# Antibody variants against a Bacillota hydrolase

The target is a predicted Zn-dependent hydrolase of the beta-lactamase fold from Bacillota, possibly a single domain of it.

Target sequence: MISVNIQSSILISGNVKIYFDPIKMDKKYDADYIFITHSHYDHFSKEDILNIKNDKTVIVCPYDVYDNCLEMGFKESNVFKVKPYEEYNFRVIKFKTVPAYNVSKPFHPKENNWVGYVIEFEGQTYYIAGDTDGLDENLSINVDTAFIPIGGTYTMDALEASEFVNKLKPKAVVPIHYGMVVGDEKDLNKFIENVDSSIKVDVLL

Starting antibody Fv, numbered sequentially along each chain: VH: EVQLQQSGPELVQPGASVKISCKTSGYKKTNYVIHWVKQSHGKSLEWIGGISVPLVIPSYKQSFKDKATLTVDKSSSTAYMELNSLTSEDSAVYYCATTEFDYWGQGTLVTVSA VL: DILLTQSPAILSVSPGERVSFSCRASQSVKRYVHWFQQRINGSPRLLIEYASYSESGIPSRFSGSGSGTDFTLTINSVESEDIADYYCQQSKTWATTFGSGTKLEIK

Every structure and binding outcome described here comes from computational prediction, not from measurement.

## 1. Variant H:V33L

Relative to the starting design, our first reference, H:V33L is predicted to strengthen the association with the target. (H: and L: mark the antibody's heavy and light chains; unprefixed residues are the target's.) With valine at this CDR-H1 position, the antibody has no reliable placement. With leucine it has one, and H:Leu33 rests against Thr153 in a target loop. Leucine's extra carbon probably gives it the reach for this contact. The variant becomes the reference.

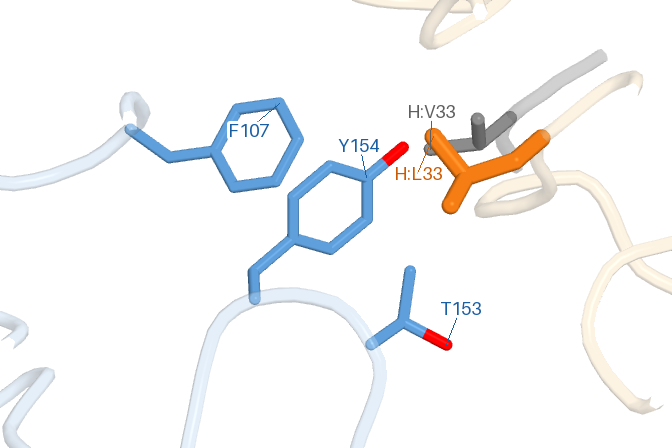
H:V33L near Phe107, Thr153 and Tyr154, with the old side chain in gray, the new one in orange and target residues in blue. Only one of the repeated predictions is pictured each time, with dashes for its possible hydrogen bonds; the discussion ignores those that don't recur across predictions.

## 2. Variant H:S59E

Consequence of H:S59E: greatly weakened binding in the prediction. In CDR-H2, H:Ser59 only grazes Pro106, and with glutamate the complex can no longer be modelled with confidence. A longer, charged side chain may be hard to accommodate beside a nonpolar proline ring. The reference stays.

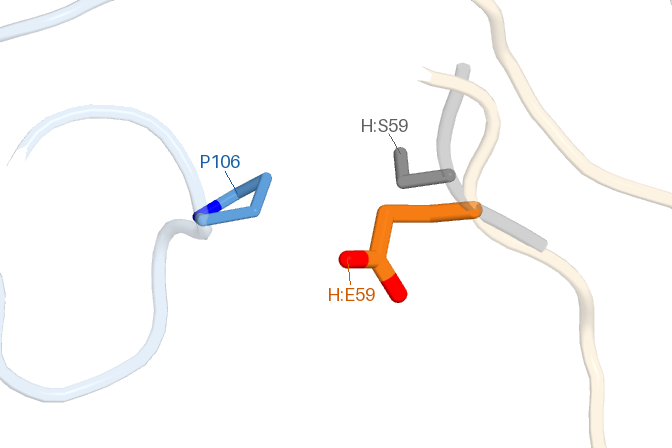
H:S59E beside the target's Pro106.

## 3. Variant H:L33F

As a result of H:L33F, predicted affinity decreases. Leucine lies against Thr153, whereas phenylalanine leaves the binding mode uncertain. Together with the valine result, this suggests a site sensitive to size and shape, where valine is too short and a rigid ring too bulky. H:Leu33 is retained.

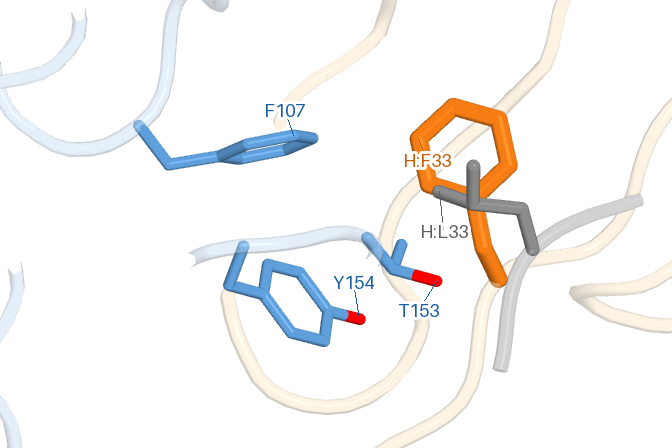
H:L33F near Phe107, Thr153 and Tyr154.

## 4. Variant H:T99H with L:Y32H

Relative to the reference, H:T99H and L:Y32H together are predicted to strengthen the association greatly. In CDR-H3, H:Thr99 contacts Thr153, and histidine keeps that contact while also reaching Val182. In CDR-L1, L:Tyr32 leans on the helix residues Leu159 and Glu160 and hydrogen-bonds to the Glu160 backbone. The smaller histidine trades these for a hydrogen bond to Asp157, whose carboxylate is a natural partner for an imidazole donor.

Elsewhere, H:Pro54 meets Tyr41, H:Leu55 meets His40 and L:Glu49 meets Lys190, so the whole antibody may be seated better. The gain cannot be assigned to either substitution alone, and both enter the reference.

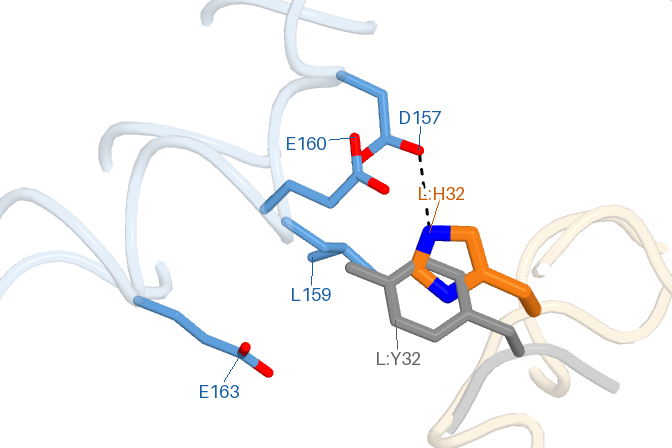
L:Y32H near Asp157, Leu159, Glu160 and Glu163.

## 5. Variant H:P54G with L:W94F

Consequence of H:P54G with L:W94F: weaker predicted binding. In CDR-H2, H:Pro54 sits against Tyr41, while glycine makes no lasting contact. In CDR-L3, L:Trp94 spans Lys105, Pro106 and Phe107, and the smaller phenylalanine lets go of Lys105. Val182 also exchanges H:His99 for H:Lys29 as a partner.

Both substitutions remove nonpolar surface, and glycine may loosen its loop, so either could be responsible. Neither is kept.

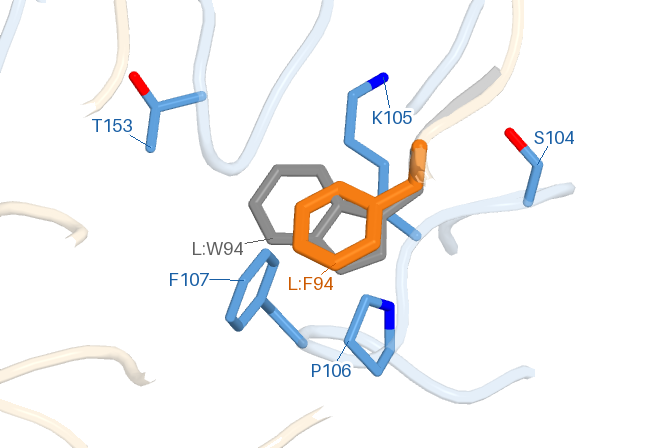
L:W94F near Ser104, Lys105, Pro106, Phe107 and Thr153.

## 6. Variant L:H32R

As a result of L:H32R, computed affinity decreases sharply. Histidine hydrogen-bonds to Asp157, but with arginine no dependable model of the complex emerges. Although a positive charge looks suitable beside an aspartate, the long side chain may not fit where the compact ring does. The reference keeps L:His32.

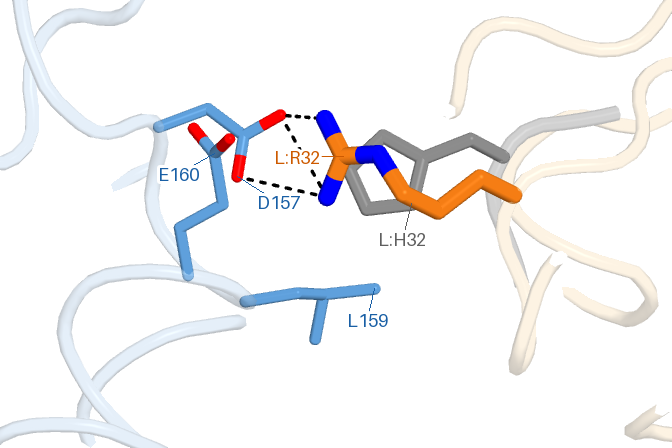
L:H32R near Asp157, Leu159 and Glu160.

## 7. Variant H:L55S

Relative to the reference, H:L55S greatly weakens the modelled association. From CDR-H2, H:Leu55 nestles among the rings of His40, Phe107 and Tyr154, which come from separate target loops. Serine holds none of these contacts. Small and polar, it probably leaves uncovered an aromatic patch that leucine buries well. The substitution is dropped.

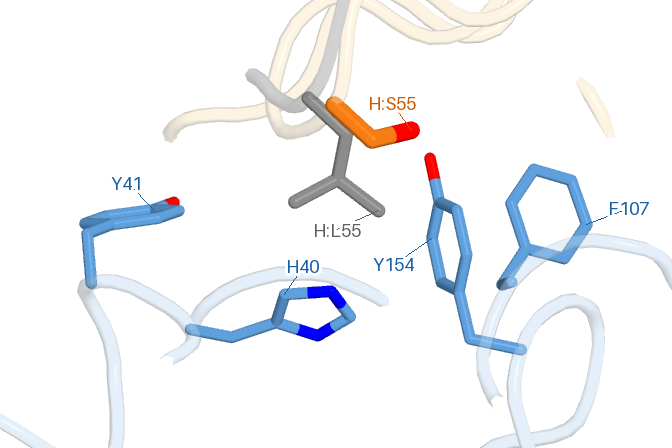
H:L55S among His40, Tyr41, Phe107 and Tyr154.

## 8. Variant H:S59N

Consequence of H:S59N: weakened binding, as predicted by the model. Asparagine presses more fully against Pro106 than serine does. H:Lys29 also gains contact with Val182, and H:Thr30 forms a backbone-to-backbone hydrogen bond with Met180, but L:Trp94 loses Lys105.

Added contacts need not mean a better design. Since glutamate also fares poorly here, a larger polar side chain may nudge the neighbouring loops out of position. H:Ser59 stays.

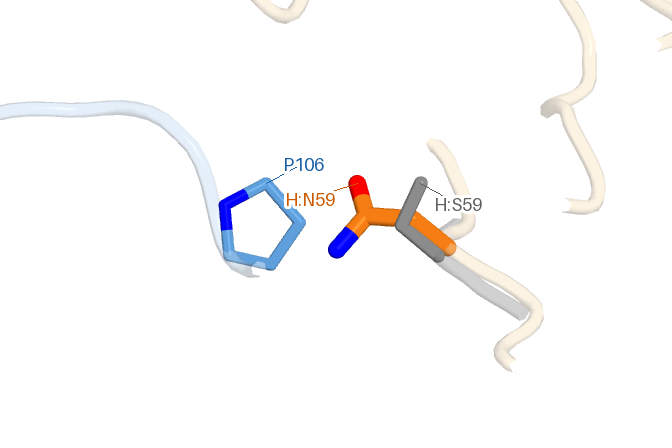
H:S59N beside the target's Pro106.

## 9. Variant H:E100R

As a result of H:E100R, predicted affinity increases. In CDR-H3, H:Glu100 places a negative charge close to the equally negative Asp187 on a target helix. Arginine turns that repulsion into a salt bridge. It also lies near the positive Lys190, but this cost appears smaller than the benefit. The variant becomes the reference.

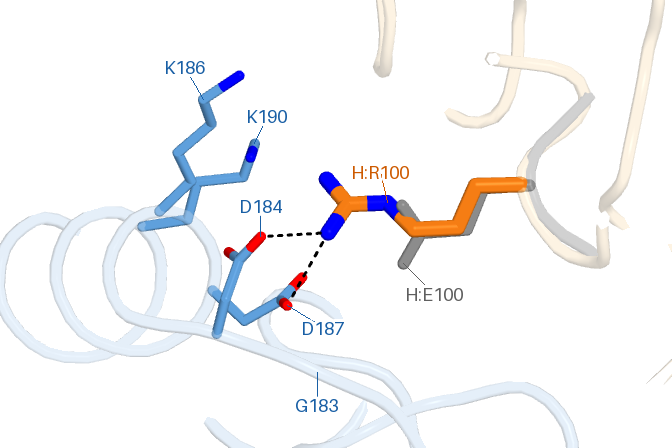
H:E100R near Gly183, Asp184, Lys186, Asp187 and Lys190.

## 10. Variant H:T30M

Relative to the reference, H:T30M is not expected to alter the association appreciably. Neither threonine nor methionine at this CDR-H1 position stays in contact with the target, which probably explains the tolerance. The nearby H:Tyr32 loses its backbone hydrogen bond to Tyr154 without an evident penalty. With nothing gained, the reference is unchanged.

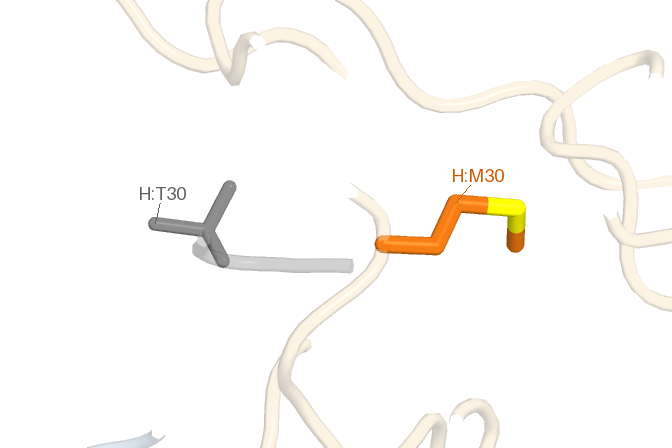
H:T30M with the old binder laid onto the new pose, where no target residue is close enough to be drawn.

## 11. Variant H:H99W with L:Y53W

Consequence of H:H99W with L:Y53W: much weaker predicted binding. H:Trp99 keeps histidine's contact with Val182 but exchanges Thr153 for Gly183. In CDR-L2, L:Tyr53 lies along Lys190 and Glu193 and hydrogen-bonds to Glu193 and Asn194. Tryptophan touches Leu159 and Lys190 and, lacking the hydroxyl, makes neither bond. In addition, L:Glu49 loses Lys190, and H:Arg100 comes close to the like-charged Lys186.

Lost hydrogen bonds and excess bulk are both plausible causes, and this variant cannot separate them. Both substitutions are discarded.

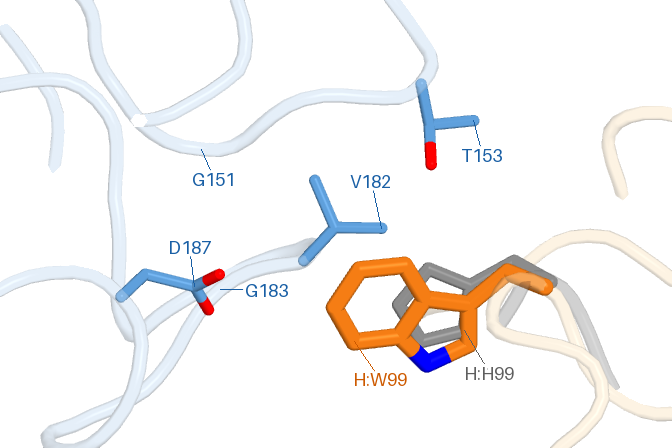
H:H99W near Gly151, Thr153, Val182, Gly183 and Asp187.

## 12. Variant H:H99S

As a result of H:H99S, predicted affinity roughly holds. Histidine contacts Thr153 and Val182, whereas serine merely brushes Thr153. The ring's contacts therefore seem to contribute little. This hints that L:Y32H mattered more in variant 4, although that substitution is not tested alone. The reference retains H:His99.

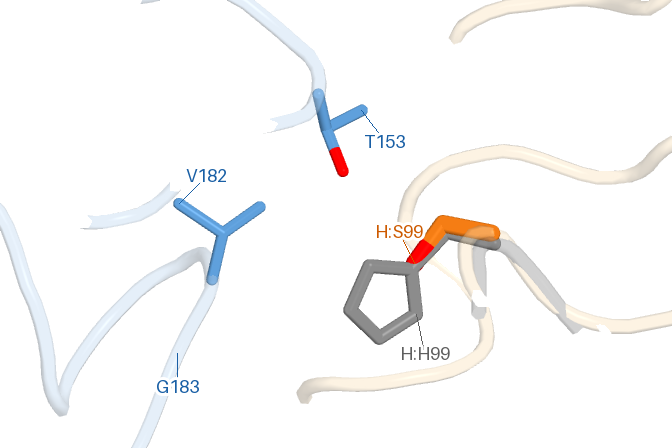
H:H99S near Thr153, Val182 and Gly183.

## 13. Variant L:H32R

Relative to the reference, which now includes H:Arg100, L:H32R again greatly weakens the predicted association. This time the arginine can be placed: it replaces histidine's hydrogen bond to Asp157 with a salt bridge and lies against Glu160. These contacts look favourable and do not explain the loss. Still, the result agrees with variant 6, and L:His32 remains.

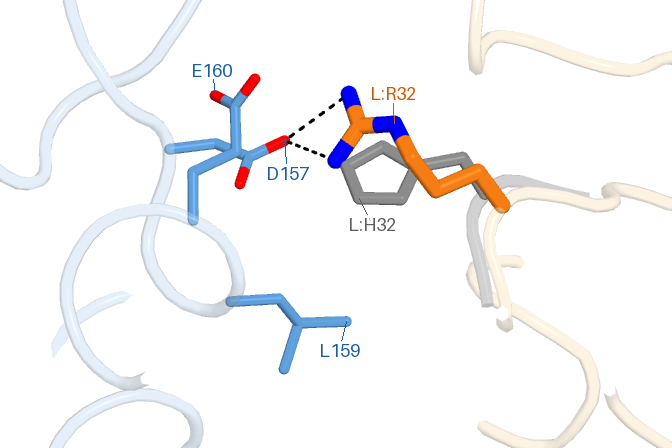
L:H32R near Asp157, Leu159 and Glu160.

## 14. Variant L:W94T

Consequence of L:W94T: weakened binding in the model. Tryptophan covers Lys105, Pro106 and Phe107, while threonine makes only glancing contact with Ser104 and Lys105. H:Arg100 also moves close to the positive Lys186. With position 94 changed alone, the result supports the idea that this target loop favours a broad aromatic face. L:Trp94 is kept.

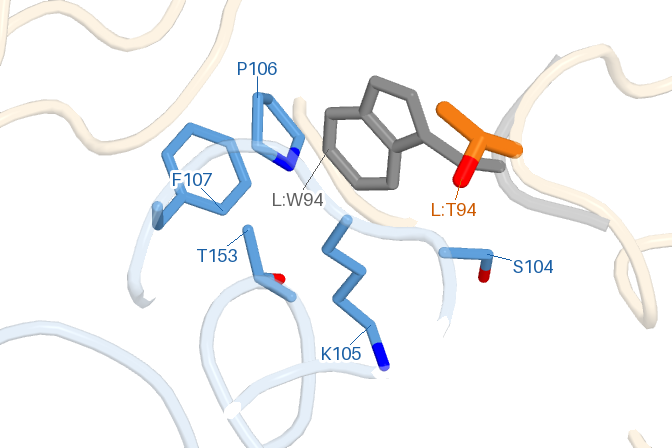
L:W94T near Ser104, Lys105, Pro106, Phe107 and Thr153.

## 15. Variant H:Y32P

As a result of H:Y32P, predicted affinity increases. In CDR-H1, H:Tyr32 touches Val181 and Val182, and its backbone hydrogen-bonds to Tyr154. Proline keeps that bond and the Val182 contact but gives up Val181. Elsewhere, L:Glu55 loses a salt bridge to Lys186, and L:Lys30 approaches the like-charged Lys167.

The contacts do not account for the gain. One possibility is that proline stiffens the loop in a shape suited to binding. The variant becomes the reference.

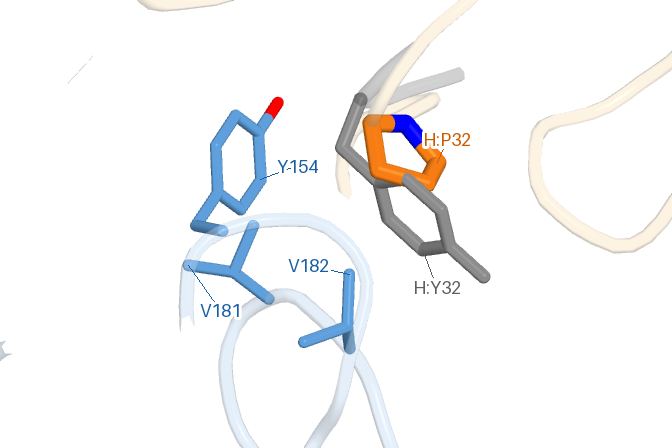
H:Y32P near Tyr154, Val181 and Val182.

## The resulting design

The best design carries H:Y32P, H:V33L, H:T99H, H:E100R and L:Y32H. It is predicted to bind far better than the starting antibody, and its interface is modelled with confidence.

Final sequence: VH: EVQLQQSGPELVQPGASVKISCKTSGYKKTNPLIHWVKQSHGKSLEWIGGISVPLVIPSYKQSFKDKATLTVDKSSSTAYMELNSLTSEDSAVYYCATHRFDYWGQGTLVTVSA VL: DILLTQSPAILSVSPGERVSFSCRASQSVKRHVHWFQQRINGSPRLLIEYASYSESGIPSRFSGSGSGTDFTLTINSVESEDIADYYCQQSKTWATTFGSGTKLEIK

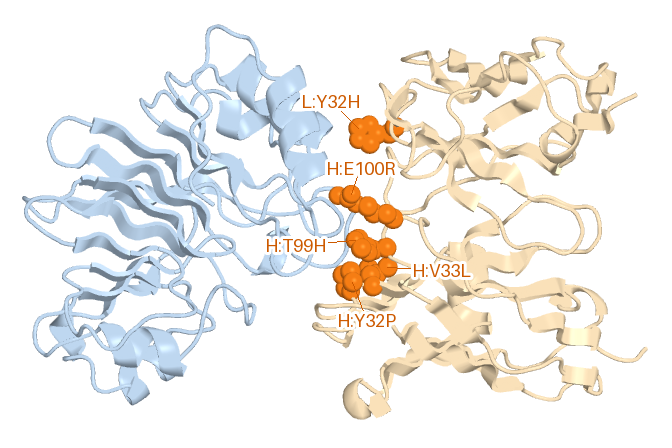
The whole final complex, with the target in pale blue, the binder in pale orange and the side chains that differ from the start as orange spheres.

## What this target wants from a binder

On the target's loops, the predictions favour well-fitted nonpolar side chains. H:Leu55 sits among His40, Tyr41, Phe107 and Tyr154, H:Leu33 meets Phe107 and Thr153, and the broad ring of L:Trp94 covers Ser104 through Phe107. Proline is preferred to tyrosine at H:32 beside Val182, and a small serine suits H:59 beside Pro106.

On and near the helices, they favour specific polar partners: histidine at L:32 for Asp157 and arginine at H:100 for Asp187. L:Tyr53, bonded to Glu193 and Asn194, and H:Pro54, against Tyr41, are sensible to keep, although each is replaced only alongside another substitution. The modelled salt bridges from L:Lys30 to Glu163 and from L:Glu49 to Lys190 are untested. There is some freedom at H:30, which accepts methionine, and at H:99, which accepts serine.

The predictions argue against shrinking H:Leu55 or L:Trp94, putting phenylalanine at H:33, placing larger polar residues at H:59, or facing Asp187 with a negative charge. They also disfavour arginine at L:32, even when it forms a salt bridge.